The starting design was an 81-residue minibinder whose two helices lay against the C-terminal region of a nucleoside 2-deoxyribosyltransferase from Bacillota. All structures and effects on binding were computed with a model, not measured.

Target sequence: MNKSIFLICPVRNATEVQKQKMEKHISKIESQGHTIYYPARDTDQNDGVGYRICTDNLNAMKAADEIHIFWDPSSTGTLFDLGMAFALKKKLKIVNFEEVEITRSKSFSNMIRHWQNVSVLGDLISAIANSPADDM

Starting design: SLRKLKKAILEQAKKVQKAFEKILKFADDDDDDDDDDEDEKKKDKEFKKLIKELKELKKELNKMYAKFKKLLKKKEKKKKQ

This is the structural model for those sequences.
């Protein structure tokens, strides 16, 4: 079944390496028949205040089946959008998972790793529960 | 059988969840202000051990789930006959 996805990501200060990784992920998702909202592409960035950008991103996020994040804690837009996704109780997947390490002290890295783990295990349990009855 | 595999996957998912909770409890319980070097080395070693355990448990879960998906496709093809 085709899903709609919202991508939380750096936009204004995204590096070329980050853009390439995000575009690779977007291509993969779209090749699978899913749609993915990419704010750099899909939100009109011509907004000197930013309120409309945040509003458009919120509305797109509400419509999404799940949230993917390219984690960059130096991006204030990424942090703002993460808070919205949390409040909306969305499922989370980390695009750059290898760059998000579990730390010995509390951190947003630990928080989004836990959030993804709960999301993945929940989907797996649901898929098993909704599978056809055992033939034994 | 599919039933045995479903049960095994759910049990493995519980192991993954418990392993992750151990790591989070370790991070939460790391509030001892005694910073003696030997104690920090023991904490680092235990933390790395927990991370390795989590990685191995997740790897096995992914293998089981991949097998489940293959068996589900075979069962769906059989029923269409």
């Amino acid at each position: 079944m085709n899903k709609s996805i919202f991508l939380i990501c750096p936009v204004r200060n995204a590096t070329e390496v980050q853009k390439q990784k995000m575009e690779k992920h977007i291509s993969k998702i779209e090749s699978q028949g899913h749609t993915i909202y990419y704010p750099a592409r899909d939100t009109d960035q011509n907004d000197g205040v930013g309120y409309r950008i945040c509003t458009d991103n919120l509305n797109a996020m509400k419509a999404a089946d799940e949230i993917h994040i390219f984690w960059d804690p130096s991006s204030t837009g990424t942090l703002f959008d993460l808070g919205m996704a949390f409040a909306l109780k969305k499922k989370l997947k980390i695009v750059n998972f290898e760059e998000v390490e579990i730390t010995r002290s509390k951190s947003f890295s630990n928080m989004i790793r836990h959030w993804q783990n709960v999301s993945v295990l929940g989907d797996l349990i649901s898929a098993i529960a909704n599978s056809p009855a055992d033939d034994m | 059988s599919l039933r045995k595999l479903k049960k095994a996957i759910l049990e493995q998912a519980k192991k993954v969840q418990k392993a992750f909770e151990k790591i989070l409890k370790f991070a939460d319980d790391d509030d001892d202000d005694d910073d003696d070097d030997e104690d920090e080395k023991k904490k680092d070693k235990e933390f790395k051990k927990l991370i390795k355990e989590l990685k191995e448990l997740k790897k096995e879960l992914n293998k089981m789930y991949a097998k489940f998906k293959k068996l589900l496709k075979k069962k769906e093809k059989k029923k269409k006959q």

Below, residues numbered above 100 belong to the target, and all others to the binder. At one end of the interface, Asp30, Glu40 and Asp44 formed salt bridges with Arg104, while Phe47 and Ile51 rested against the same loop at Ile102. In the middle, Phe20 and Leu24 met His114, and Ile9, Leu61, Tyr65 and Phe68 covered the hydrophobic patch of Leu124 and Ile128. At the far end, Lys6, Leu72 and Lys75 reached the target's tail, from Ser131 to Ala133.

## Mutant 1

Ala13→Ile, Glu40→Asp and Glu76→Arg were made together. Ala13 had grazed Leu121, Glu40 had paired with Arg104, and Glu76 had no lasting contact. The mutant ranked level with the starting design and was not kept. Ile13 reached Leu121, Leu124 and Ile125, Asp40 retained the salt bridge, and Arg76 brushed Pro132. Lost hydrogen bonds from Lys6 and Lys75 may have offset the added packing.

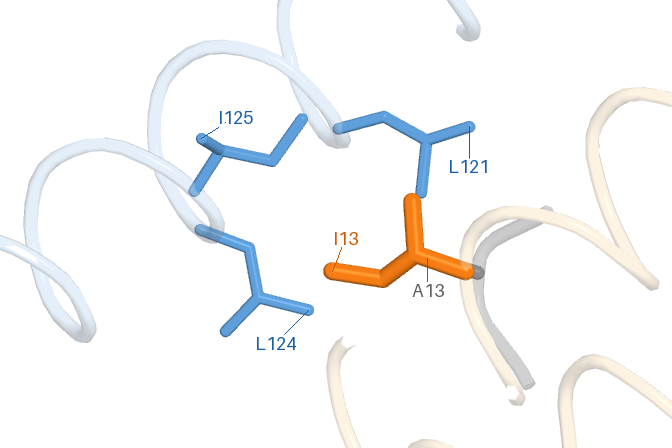
Ala13→Ile beside Leu121, Leu124 and Ile125, with the old side chain gray, the new one orange and target residues blue. These views use one predicted model apiece and draw its polar contacts as dashes; only those that persist from model to model count as bonds in the text.

## Mutant 2

Lys75→Val replaced a helix 2 residue that hydrogen-bonded to the backbone of Ala133. This was a better predicted binder and became the best design so far. Val75 lay against Pro132 and Asp135, and Leu2 gained contacts with Pro132, Asp134 and Asp135. A compact nonpolar group probably suited the proline ring better than a flexible lysine, letting the tail settle against both helices.

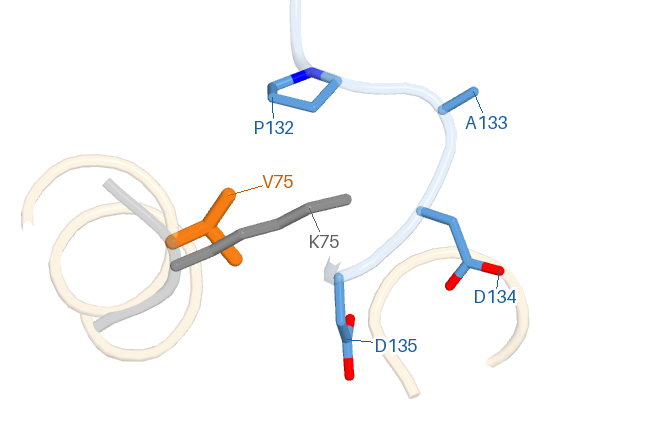
Lys75→Val with Pro132, Ala133, Asp134 and Asp135.

## Mutant 3

Lys79→Leu altered a residue in light contact with Pro132 and Met136. Predicted binding was essentially unchanged, and lysine stayed. Leu79 only skimmed Pro132, although Arg3 gained contact with Asp134. Position 79 seemed too peripheral for a hydrophobic group to be usefully buried.

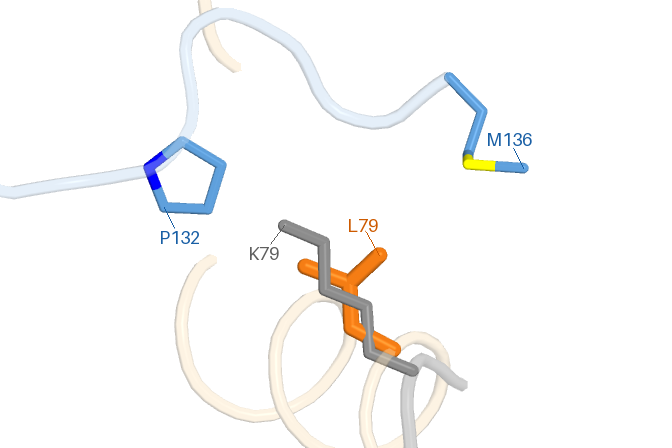
Lys79→Leu near Pro132 and Met136.

## Mutant 4

Glu76→Arg, now alone, reversed the charge of a residue with no persistent target contact. The mutant ranked alongside the best design so far and was set aside. Arg76 found no stable partner either, which likely explains why the charge mattered little.

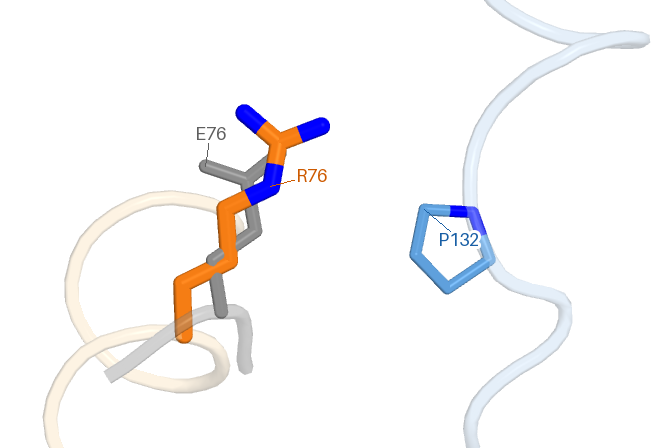
Glu76→Arg, with Pro132 shown.

## Mutant 5

This mutant combined Arg3→Leu, Val16→Tyr, Gln17→Trp and Phe68→Ile. Arg3 had formed a salt bridge with Asp134, Val16 had grazed Asn117, Gln17 had rested on Leu121, and Phe68 had covered Ile128 and Ser131. It ranked far worse and was discarded. The model could not place it reliably, so its contacts were unknown. Crowding by the new rings, or loss of the salt bridge or of Phe68's packing, could each have contributed.

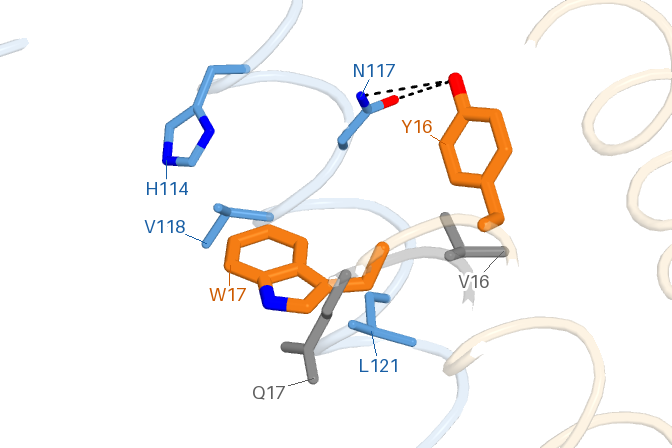
Gln17→Trp and Val16→Tyr with His114, Asn117, Val118 and Leu121.

## Mutant 6

Phe47→Tyr added a hydroxyl to the ring that sat against Ile102, Thr103 and Arg104. This single mutation was expected to hurt binding severely and was rejected. No trustworthy complex emerged. The site may be too snug for the hydroxyl, or may bury it without a hydrogen-bonding partner.

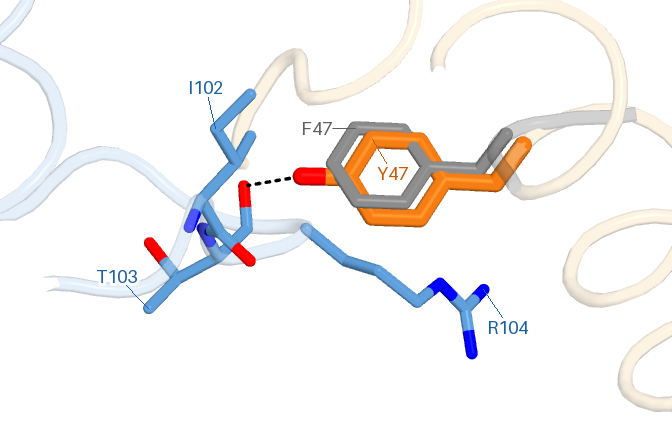
Phe47→Tyr beside Ile102, Thr103 and Arg104.

## Mutant 7

Arg3→Lys, Phe20→Val and Ile51→Met changed, respectively, the partner of Asp134, a ring contacting Ile102, Arg113 and His114, and another neighbor of Ile102. The result was far inferior by the score and was dropped. Its position on the target was uncertain. Valine may have been too short to fill the space at position 20, but the mutations were not separated.

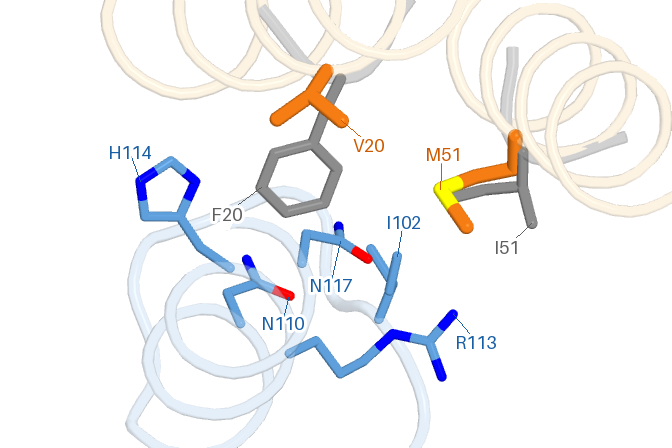
Phe20→Val and Ile51→Met with Ile102, Asn110, Arg113, His114 and Asn117.

## Mutant 8

Ile23→Asp, Leu24→Val and Val75→Ile were introduced together. Ile23 had brushed Ile102, Leu24 had lain against His114, and Val75 against Pro132 and Asp135. This was a much poorer predicted binder, and none was retained. No dependable binding arrangement was found. A charge near the nonpolar Ile102, shorter reach toward His114 and extra bulk at the tail were all possible causes.

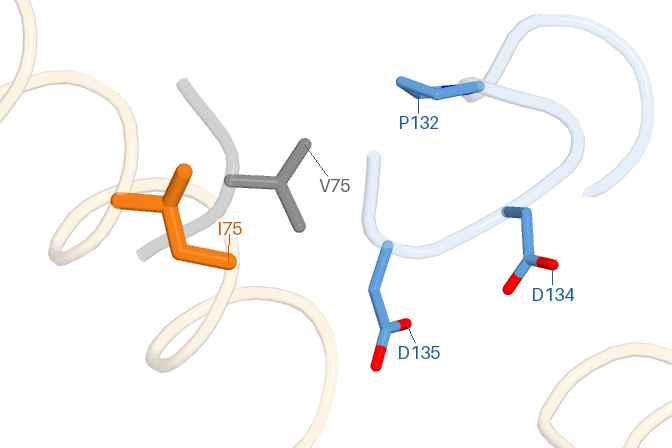
Val75→Ile near Pro132, Asp134 and Asp135, with the mutant laid onto the earlier design's pose.

## Mutant 9

Gln17→Glu, Phe20→Met and Asp31→Asn all fell in helix 1. Gln17 had contacted Leu121, Phe20 had contacted Ile102, Arg113 and His114, and Asp31 had no regular partner. The mutant ranked better and became the best design so far.

Met20 lay along His114, Asn117 and Leu121, Glu17 only grazed Leu121 and Ile125, and Asn31 stayed clear. Val16 now met Leu121, while Lys58 lost its unfavorable proximity to the like-charged Arg113 and hydrogen-bonded to Asn117. A long, flexible methionine may have let the helices seat better, though no mutant isolated its effect.

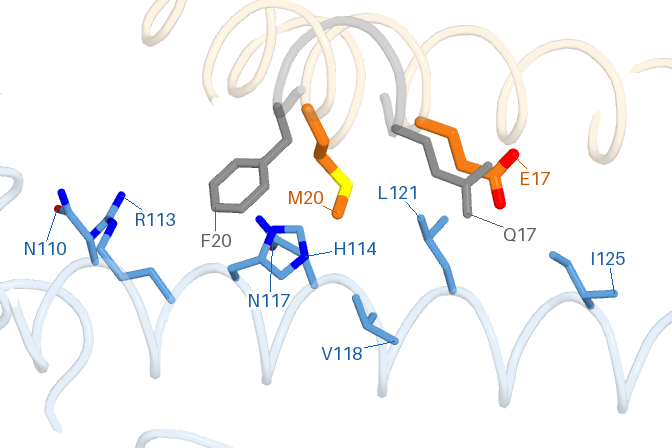
Phe20→Met and Gln17→Glu with Asn110, Arg113, His114, Asn117, Val118, Leu121 and Ile125.

## Mutant 10

Leu2→Met, Phe47→Met and Leu61→Gln spanned the interface. Leu2 had contacted Pro132, Asp134 and Asp135, Phe47 the loop from Ile102 to Arg104, and Leu61 the side chain of Leu124. The combination was expected to hurt greatly and was abandoned. Met2 retained only Asp134 and Met47 only Arg104, while Gln61 put a polar amide against Leu124. Val16 lost Leu121, and Val75 lost Asp135. Thinner packing throughout was the likely cause.

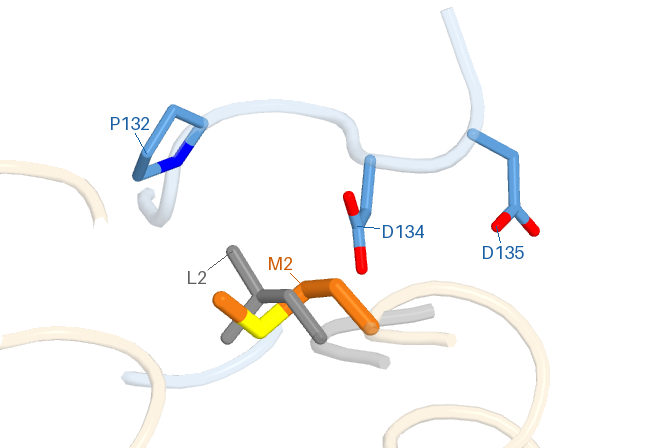
Leu2→Met with Pro132, Asp134 and Asp135.

## Mutant 11

The mutations were Ile9→Val, Glu17→Arg, Asp39→Glu and Lys80→Gly. Ile9 had bridged Leu124 and Ile128, Glu17 had skimmed Leu121 and Ile125, and the others had no lasting contacts. The mutant ranked worse and was not kept. Val9 no longer reached Leu124, and Leu2 traded Pro132, Asp134 and Asp135 for Ala133. These losses apparently outweighed new packing of Arg17 with Leu121, Met20 with Val118 and Tyr65 with Ile128.

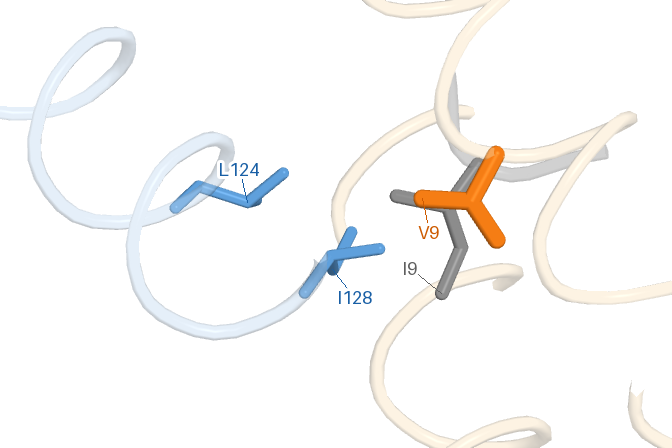
Ile9→Val beside Leu124 and Ile128.

## Mutant 12

Asp35→Leu changed a residue in the binder's connecting loop that did not engage the target. It made no appreciable difference to the ranking, and aspartate remained. Leu35 also stayed away from the target, presumably leaving it nothing to bury against.

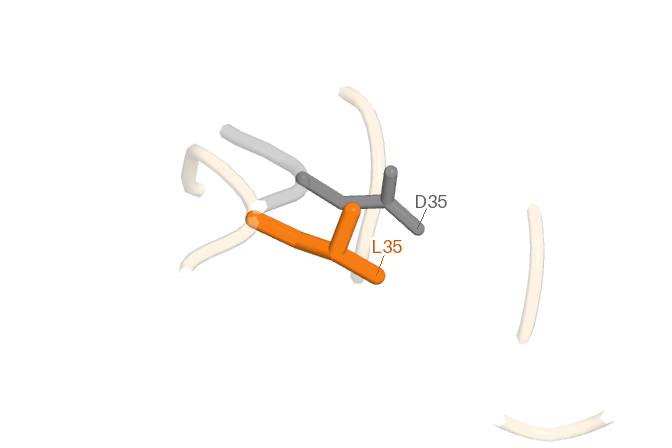
Asp35→Leu, with no target residue close enough to draw.

## Mutant 13

Ala13→Ile returned, with Asp44→Gln and Ile51→Leu. Ala13 had lightly touched Leu121, Asp44 had paired with Arg104, and Ile51 had met Ile102. The mutant was comparable by the score and was not adopted. Ile13 contacted Leu121 and Ile125, and Leu51 preserved the Ile102 contact. However, Gln44 gave up the salt bridge, Lys43 came close to the like-charged Arg104, and Lys6 lost a hydrogen bond to the Ile128 backbone. Gains and losses may have cancelled.

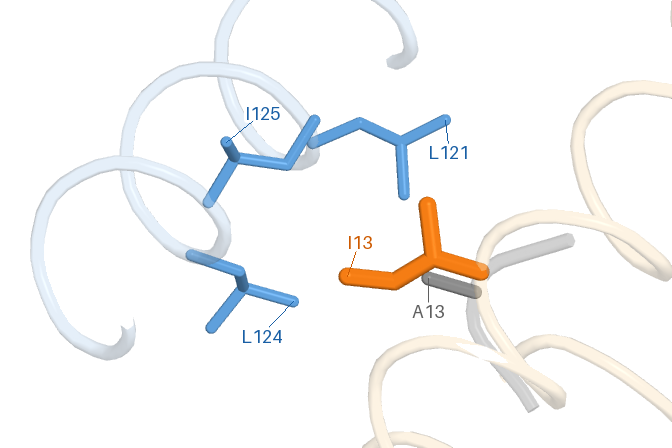
Ala13→Ile with Leu121, Leu124 and Ile125.

## Mutant 14

Tyr65→Phe removed the hydroxyl from a ring lying on Leu124 and Ala127. The change was expected neither to help nor to hurt, so tyrosine stayed. Phe65 made the same contacts, suggesting that this nonpolar surface needed only the ring.

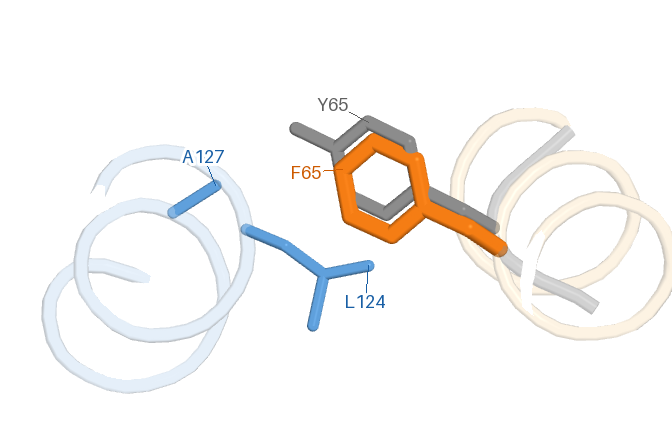
Tyr65→Phe against Leu124 and Ala127.

## Mutant 15

Leu2→Phe, Glu17→Gln, Ala27→Leu and Leu71→Ile were combined. Leu2 had contacted Pro132, Asp134 and Asp135. The others had made only glancing contacts: Glu17 with Leu121 and Ile125, Ala27 with Arg104, and Leu71 with Asp135. The mutant was superior by the score and became the best design so far.

Phe2 lay across Ser131, Asp134 and Asp135, the restored Gln17 rested on Leu121, and Leu27 packed against Arg104, while Ile71 remained marginal. Phe68 gained Ala127 and Val75 gained Pro132, although Lys6 lost hydrogen bonds to the target backbone. Larger nonpolar groups at both ends of the interface plausibly helped, but this mutant could not apportion the credit.

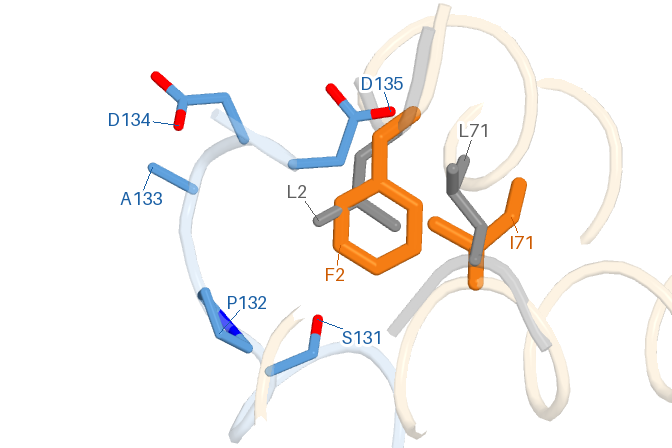
Leu2→Phe and Leu71→Ile beside the target segment from Ser131 to Asp135.

## Mutant 16

Lys58→Gln replaced the residue hydrogen-bonded to Asn117. The ranking held steady, and lysine was retained. Gln58 also bonded to Asn117, implying that a polar group sufficed here without a positive charge.

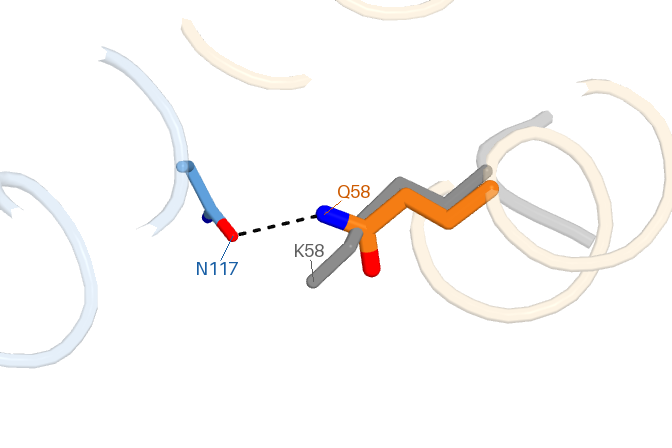
Lys58→Gln with Asn117.

## Mutant 17

Phe2→Leu was combined with Lys58→Gln and Glu76→Arg. Phe2 had covered Ser131, Asp134 and Asp135, Lys58 had bonded to Asn117, and Glu76 had no stable partner. This was a poorer predicted binder and was rejected. Leu2 lost Ser131, whereas Gln58 kept its bond and Arg76 remained free. Because the latter mutations had each been neutral alone (Glu76→Arg in an earlier design), loss of the phenyl ring was the likeliest cause.

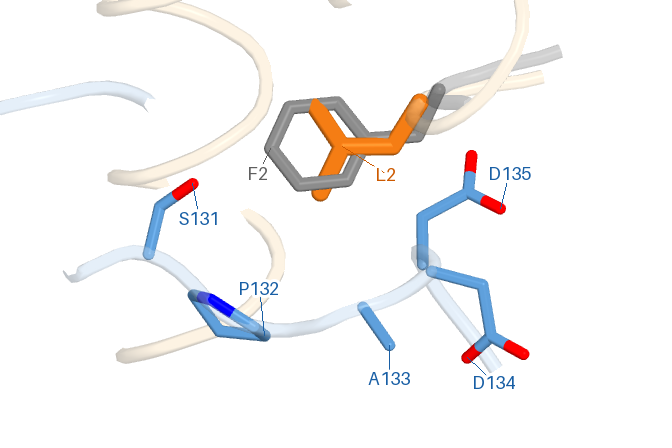
Phe2→Leu beside the target segment from Ser131 to Asp135.

## Mutant 18

Glu40→Asp shortened one of the acidic partners of Arg104. The mutant ranked on a par with the best design so far and was not carried forward. Asp40 kept the salt bridge and added a hydrogen bond involving backbone. Charge seemed to matter more here than length.

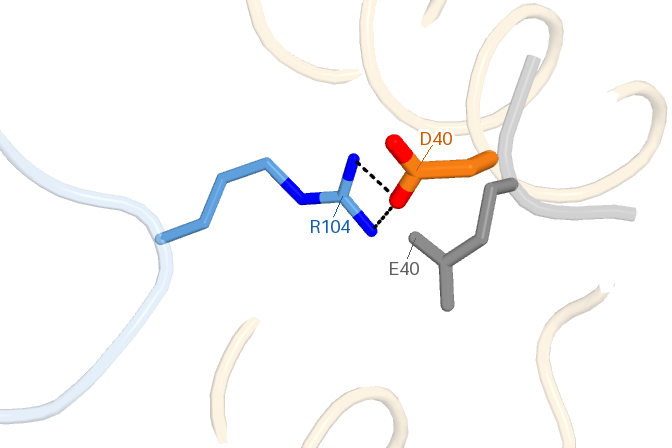
Glu40→Asp with Arg104.

## Mutant 19

Phe2→Glu, Leu24→Phe and Glu40→Asp altered residues that contacted the target's tail, His114 and Arg104, respectively. The mutant ranked far worse and was discarded. It could not be positioned with confidence. Since Asp40 was tolerated alone, likelier causes were repulsion of Glu2 by Asp134 and Asp135, crowding of His114 by Phe24, or both.

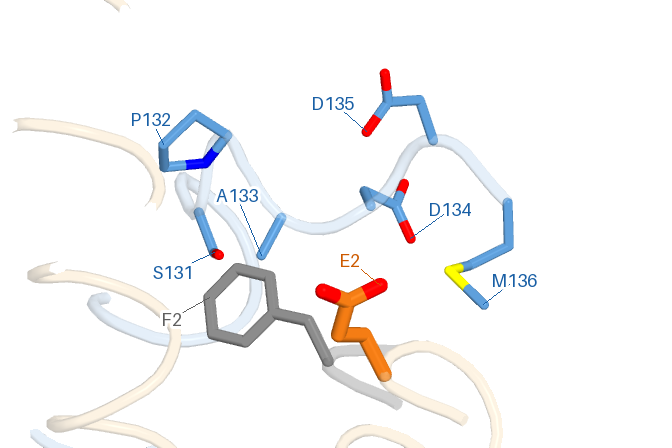
Phe2→Glu beside the target segment from Ser131 to Met136.

## The final design and the target's preferences

Mutant 15 was the overall best, ranking far better than the start, with a confidently predicted interface. It carried Leu2→Phe, Phe20→Met, Ala27→Leu, Asp31→Asn, Leu71→Ile and Lys75→Val.

Final design: SFRKLKKAILEQAKKVQKAMEKILKFLDDDNDDDDDDEDEKKKDKEFKKLIKELKELKKELNKMYAKFKKILKKVEKKKKQ

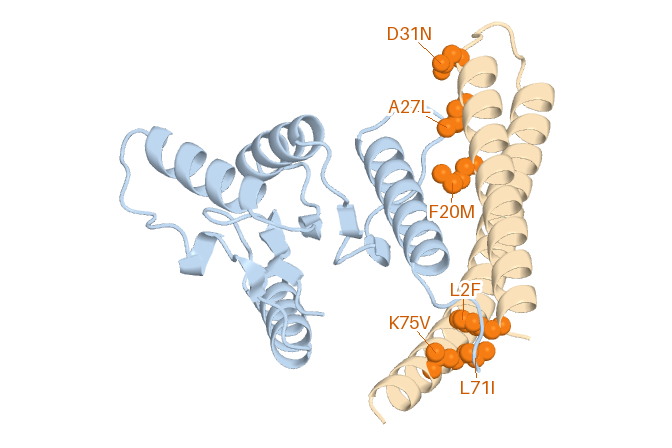
The whole final complex, with the target pale blue, the binder pale orange and side chains that differ from the start as orange spheres.

At the target's tail, the predictions favored nonpolar side chains despite the nearby aspartates: a small valine at binder position 75 and, less directly, phenylalanine at position 2. Along the target's helices, they favored hydrophobic cover from Ile9, Val16, Met20, Leu24, Leu61, Phe68 and either tyrosine or phenylalanine at 65, with lysine or glutamine at 58 bonding to Asn117. At the Arg104 loop, the preferred arrangement was Phe47, aliphatic residues at 27 and 51, and acidic partners at 30, 40 and 44.

The predictions argued most clearly against tyrosine at 47. Combined mutations also cautioned against an acid at 2 or 23, smaller side chains at 9 or 24, valine at 20, large rings at 16, 17 or 24, and a polar group at 61. Changes at the peripheral positions 35, 76 and 79 offered no predicted benefit.